Engineer: The target is an S9 family peptidase from Burkholderiales, possibly just one domain: MVFSSPAGAQERVQRSFPADALRGALLVTDPPDVQLNAKTARLAPGARIRGANNLLVLSASLAGQKLLVHYTRDGEGLLKDVWILRTDEAARFWPASAEEAARYRFDPAAQTWTR

The starting binder is a nanobody: QVQLQESGGGLVQAGGSLRLSCAASGSISSINNMGWYRQAPGKEREFVAGIFGRYFPDYADSVKGRFTISRDNAKNTVYLQMNSLKPEDTAVYYCAVIDSGGGPVLFNQKGGNVYWGQGTQVTVSS

Structure prediction before any mutation:
Amino acid sequence: MVFSSPAGAQERVQRSFPADALRGALLVTDPPDVQLNAKTARLAPGARIRGANNLLVLSASLAGQKLLVHYTRDGEGLLKDVWILRTDEAARFWPASAEEAARYRFDPAAQTWTR
Amino acid sequence: QVQLQESGGGLVQAGGSLRLSCAASGSISSINNMGWYRQAPGKEREFVAGIFGRYFPDYADSVKGRFTISRDNAKNTVYLQMNSLKPEDTAVYYCAVIDSGGGPVLFNQKGGNVYWGQGTQVTVSS
Repeated sequence: MVFSSPAGAQERVQRSFPADALRGALLVTDPPDVQLNAKTARLAPGARIRGANNLLVLSASLAGQKLLVHYTRDGEGLLKDVWILRTDEAARFWPASAEEAARYRFDPAAQTWTR
Repeated sequence: QVQLQESGGGLVQAGGSLRLSCAASGSISSINNMGWYRQAPGKEREFVAGIFGRYFPDYADSVKGRFTISRDNAKNTVYLQMNSLKPEDTAVYYCAVIDSGGGPVLFNQKGGNVYWGQGTQVTVSS
């Protein structure tokens, strides 16, 4: 008798994004300079970029790539945390601007935005 | 296997409008990037417009302000509204879909799991 388990589901932990994270399109040009949503932006000193597997990724290794991300900004407006999204994460709604986020209520445990 | 069904091409006079559509079906659960490329005679295929990450439109400079891309995520269908058409827009337009297979969502990926439509001819007469 063979018992199957969802081993892939156990290895693929749902990531908890902070309430101030926004969805964006990141083009890594010449780090620390980047484009966010087709506008010039810059990574903070010590910015953390996490890949789809949630491991840290060097920004230089991403040069030339256009990536779907969630991101946060520091107090100076520089990109502080960046998560490169998996396809399952991208399929869920997430606000792309602070103005959009203000129209919804965030549940951090469920990682959902509702009106 | 992803199947793409394109429609909306045709012959139009300069200054006119056309609306292209592309519906994706089959194994579509990981399709986050859909868009349009075009290839004019004697030229390389070039990017026109895309919906990146289901929600983020991007456009080639040559079509900004004239073309509008949108996506119906429930139907996995992308639309390209082409206004103020010029003879230089004459090309075969190809729907393109990137299936990231659960991995990172990339828009400008080459050689990956990209599916192409058969193309639809757009001809803009002067």

How does it sit?

Analyst: Numbering each chain sequentially, without an antibody scheme, CDR3 residues V105 and F107 pair backbones with target K66, L68 and L85. In CDR2, F52 and F56 rest against target A25, L68 and their neighbours, while D58 forms a salt bridge with target K66. All structures and binding changes here are computed predictions, not laboratory measurements.

Engineer: Binder G103 hydrogen-bonds to target T87, and F107 lies against target K66. Does the G103V, F107Y variant weaken or strengthen the association?

Analyst: It is predicted to weaken it. No reliable pose emerges, and neither mutation can be blamed individually.

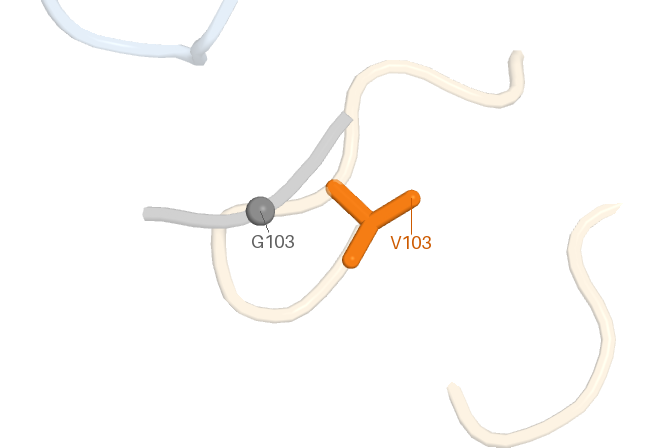
G103V is shown, with close-ups coloured gray for old side chains, orange for new and blue for any target residues. Each close-up shows one of several predicted models, with close polar atoms joined by dashes; the text goes by what most predictions agree on, which may be fewer bonds.

Engineer: Binder G103 bonds to target T87, V105 contacts target L68 and T87, and N108 has no steady partner. Would G103N, V105M and N108D bind better or worse than the current lead?

Analyst: Far worse, by prediction. Larger side chains might disrupt the backbone pairing, but there is no dependable pose to check.

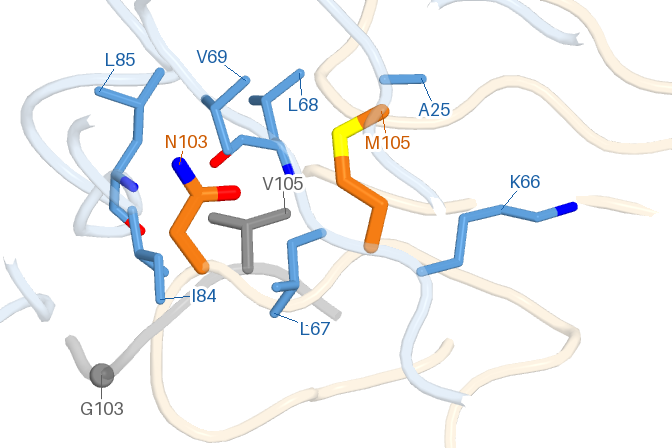
V105M and G103N are overlaid on the earlier pose near target L68 and L85.

Engineer: Binder F107 both touches and hydrogen-bonds to target K66. Would one anticipate F107N binding less well?

Analyst: Yes, weaker binding is predicted. Placement becomes uncertain, plausibly because small, polar asparagine cannot replace a hydrophobic contact along the lysine's carbon chain.

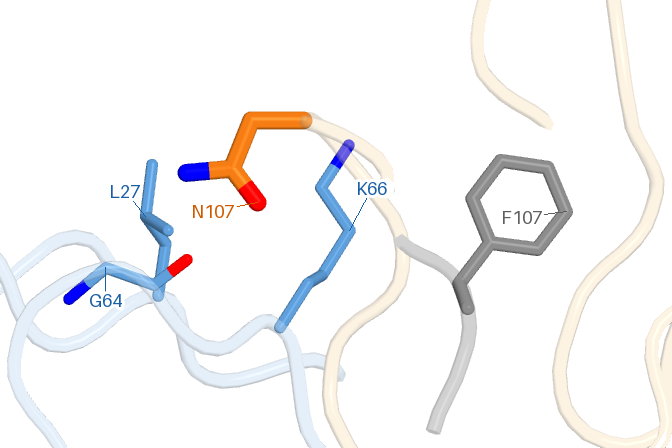
F107N is overlaid on the earlier pose beside target L27, G64 and K66.

Engineer: Binder F52 covers target A25 and K66 through L68, G103 bonds to T87, and P104 meets target A52. What should F52L, G103E and P104Y do to binding?

Analyst: Probably weaken it, according to the model, which finds no convincing arrangement. An aromatic ring, glycine's flexibility and proline's rigidity disappear together, so the cause is unresolved.

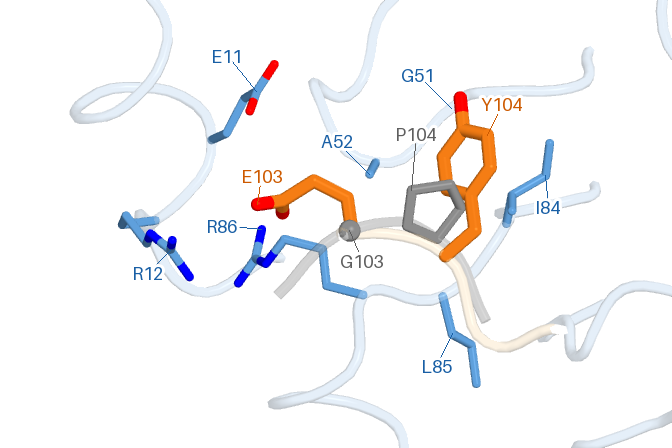
P104Y and G103E appear with target E11, A52 and R86.

Engineer: Binder S100 only grazes target T87. Is S100D a weaker or stronger partner?

Analyst: Weaker, the prediction suggests. The pose is unsettled; perhaps aspartate's charge is costly to shield from water beside a neutral threonine.

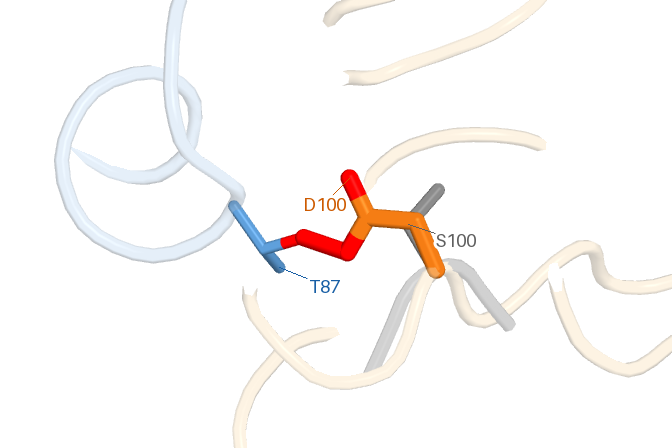
S100D appears beside target T87.

Engineer: Binder R54 skims target A90 and A91. Is R54L worse at binding than the current lead?

Analyst: Yes, it is predicted to be worse, with no trustworthy pose. Hydrophobicity alone seems insufficient here.

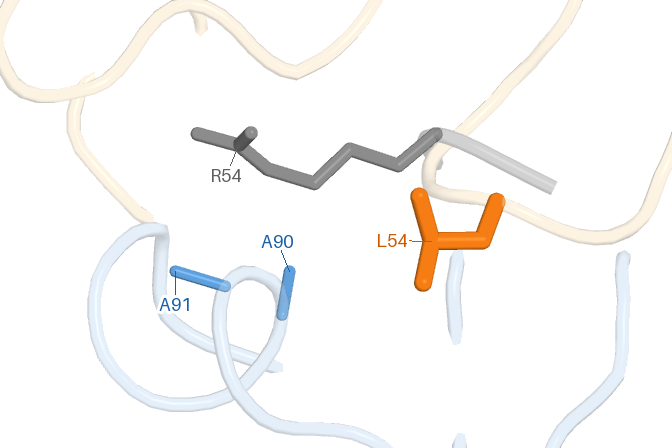
R54L is overlaid on the earlier pose near target A90 and A91.

Engineer: Does R54F, replacing that same lightly engaged arginine, weaken or strengthen the association?

Analyst: It strengthens the predicted association and becomes the current lead. F54 lies against target A91, R92 and F93 and gains a backbone hydrogen bond to A90. A broad, flat ring may fit this patch better than leucine or arginine.

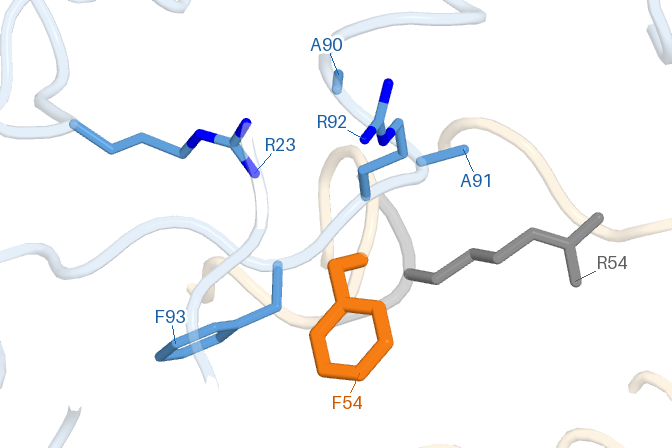
R54F appears near target A90 through F93, with the old binder overlaid on the new pose.

Engineer: Binder F54 now occupies that patch, and G101 brushes target R12. Would F54V with G101Y bind better or worse?

Analyst: Much worse than the current lead, as modelled, and without a clear placement. Valine may lack the ring's reach, though tyrosine could also disturb CDR3.

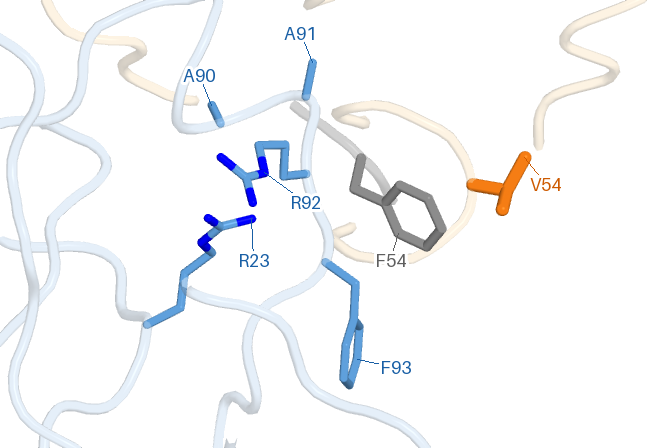
F54V is overlaid on the earlier pose near target A90 through F93.

Engineer: Binder S29, in CDR1, has no steady contact, while F54 touches target A91 through F93. Would one expect poorer binding from S29A with F54S?

Analyst: Yes, far weaker binding is expected. Neither new residue holds the target, despite added contacts from binder F52 and D58. Losing the ring is the likelier cause, though it is not isolated.

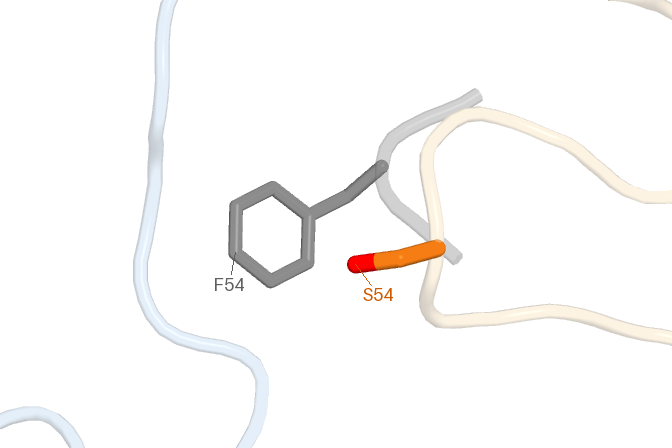
F54S is shown with the old binder overlaid on the new pose.

Engineer: Binder F56 covers target R23 through A25 and L68; S100 grazes target T87, and G103 bonds to it. What would you expect from F56R, S100R and G103A?

Analyst: Much weaker binding is predicted, with no reliable pose. Putting positive charge beside target R23 could hurt, but so could either CDR3 mutation.

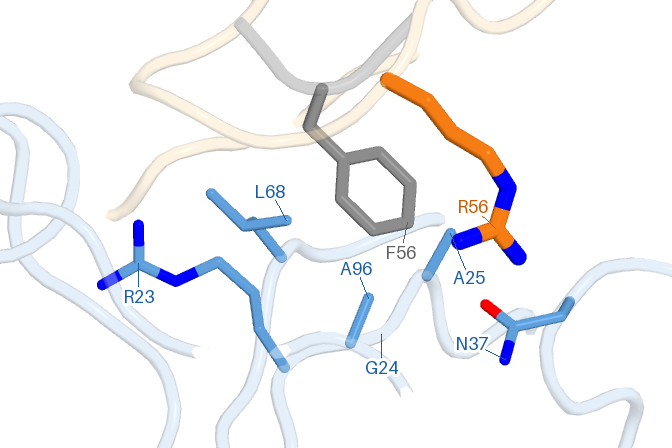
F56R appears with target R23, G24, A25 and L68.

Engineer: Binder V105 pairs with the backbone of target L68 and L85, and L106 leans on target L67. Is the V105I, L106I variant a weaker or stronger partner?

Analyst: Stronger, it appears from the prediction, so both carry forward. I105 keeps the pairing and also reaches target A90, while I106 makes only glancing contact. Binder Y55 gains target A91 as F54 loses A90, R92 and F93. Isoleucine's preference for extended backbones may help, but neither mutation earns separate credit.

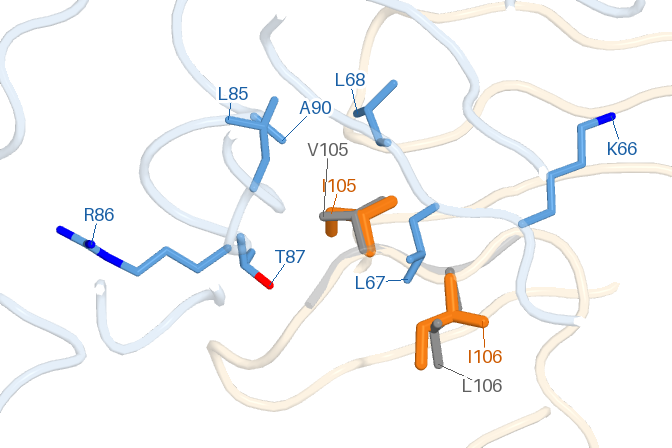
V105I and L106I appear with target L67, L68, L85 and A90.

Engineer: In this lead, binder N32 rests on target T87, which S100 only brushes. Is N32D with S100Y worse at binding?

Analyst: No, it is predicted to be better, and becomes the current lead. Y100 settles against target T87, while D32 just reaches A91. Binder F54 regains its lost contacts, although Y55 loses A91, I105 loses A90 and G103 loses one bond to T87. Tyrosine's larger surface may contribute.

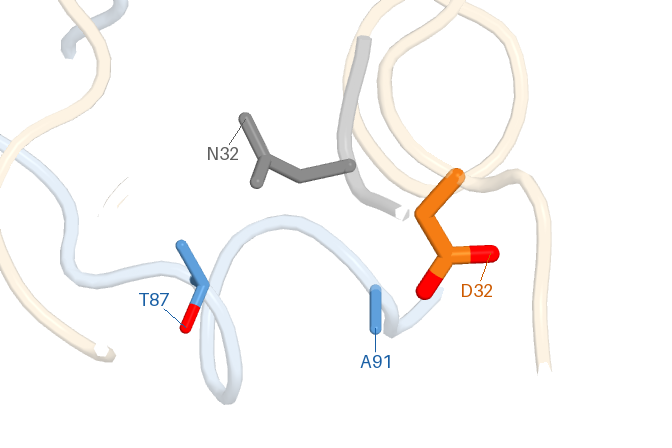
N32D appears with target T87 and A91.

Engineer: Binder F54 again bonds to target A90 and touches R92 and F93. Does the reversion F54R weaken or strengthen the association?

Analyst: It greatly weakens it in the model. R54 finds no stable partner, and binder Y100 and G103 lose contacts with target T87, though I105 gains R86. In this design the ring seems to steady the wider interface.

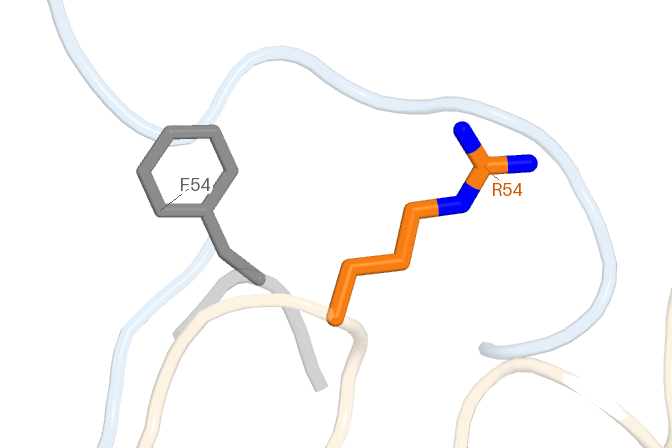
F54R is shown with the old binder overlaid on the new pose.

Engineer: Binder Y55 has no lasting contact in the current lead. Would Y55N bind better or worse?

Analyst: Neither; predicted binding is about the same, and tyrosine stays. Asparagine is equally unengaged, which probably explains the tolerance.

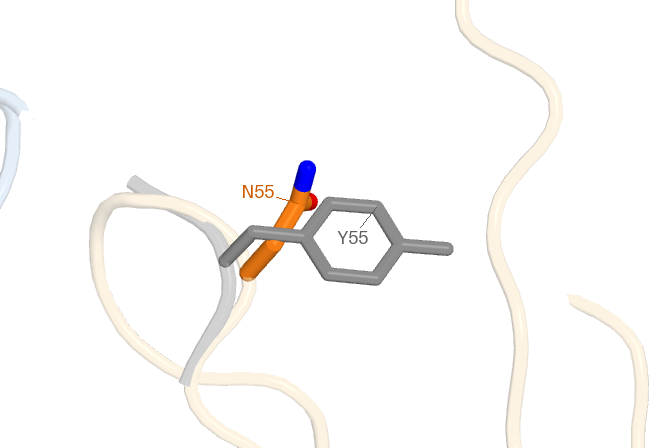
Y55N is shown on its own.

Engineer: Binder G53 skims target A90 and A91, and G102 skims target E11, R86 and T87. Would one anticipate G53W with G102N binding less well?

Analyst: Yes, much weaker binding is expected, and no credible pose emerges. Either site may lack room for a side chain or need glycine's backbone freedom.

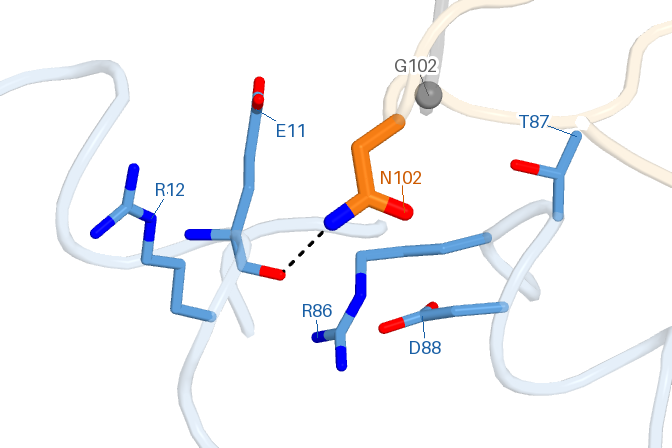
G102N appears with target E11, R86 and T87.

Engineer: Binder D32 grazes target A91, F54 engages A90, R92 and F93, and F107 contacts A25, K66 and L68. What should D32N, F54R and F107L do to binding?

Analyst: Probably strengthen it, the model indicates, and all three are kept. L107 retains the backbone bond to target K66 and nestles against A25, K66 and L67. Binder N32 and N33 engage target T87 as Y100 and G103 lose contacts there. R54 hardly reaches target A91, but binder Y55 takes up A91 and R92. Since F54R alone is predicted to be very harmful, D32N, F107L or both apparently permit this alternative arrangement.

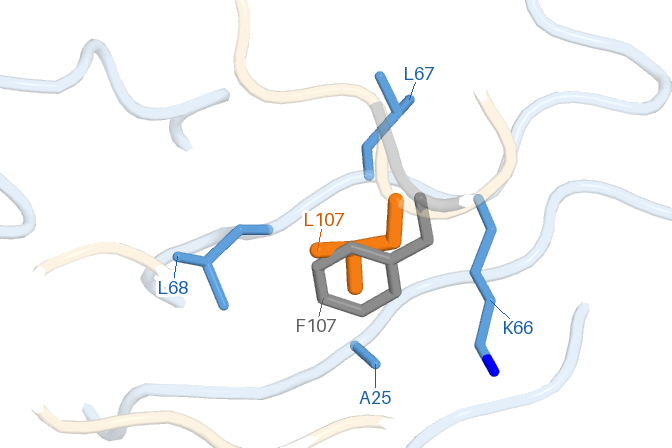
F107L appears with target A25, K66, L67 and L68.

Engineer: Which design is best overall?

Analyst: That variant, which has a confidently modelled interface and is predicted to bind far better than the start. Its net mutations are S100Y, V105I, L106I and F107L: QVQLQESGGGLVQAGGSLRLSCAASGSISSINNMGWYRQAPGKEREFVAGIFGRYFPDYADSVKGRFTISRDNAKNTVYLQMNSLKPEDTAVYYCAVIDYGGGPIILNQKGGNVYWGQGTQVTVSS

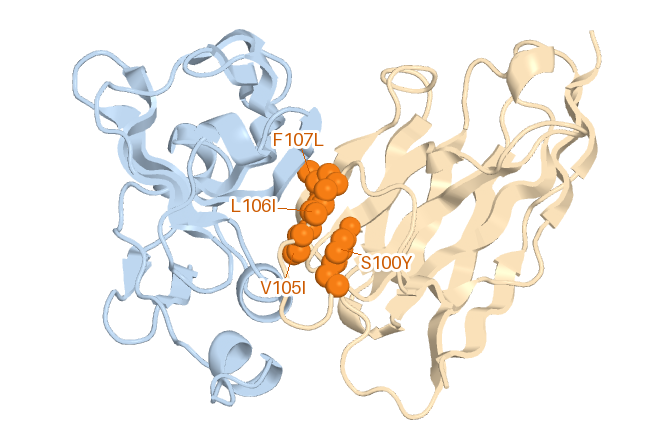
The final complex shows the target in pale blue, the binder in pale orange and side chains differing from the start as orange spheres.

Engineer: What does this target want from a binder?

Analyst: The predictions favor a CDR3 backbone paired with target K66, L68 and L85, carrying hydrophobic side chains at binder positions 105 and 107, here isoleucine and leucine. Around that core, binder F56 covers target R23 through A25, D58 offers negative charge to K66, and N108 hydrogen-bonds to the backbone of G64 and K66. Binder P104 meets target A52, while polar N32 and N33 hold T87.

They also favor an aromatic ring against target A91 through F93, supplied by binder F54 or Y55 depending on the surrounding sequence. They disfavor asparagine at binder position 107, aspartate at 100 and leucine at 54. The binder's glycines at 53 and 101 through 103 and its rings at 52 and 56 look safest kept, although that evidence comes only from combined mutations.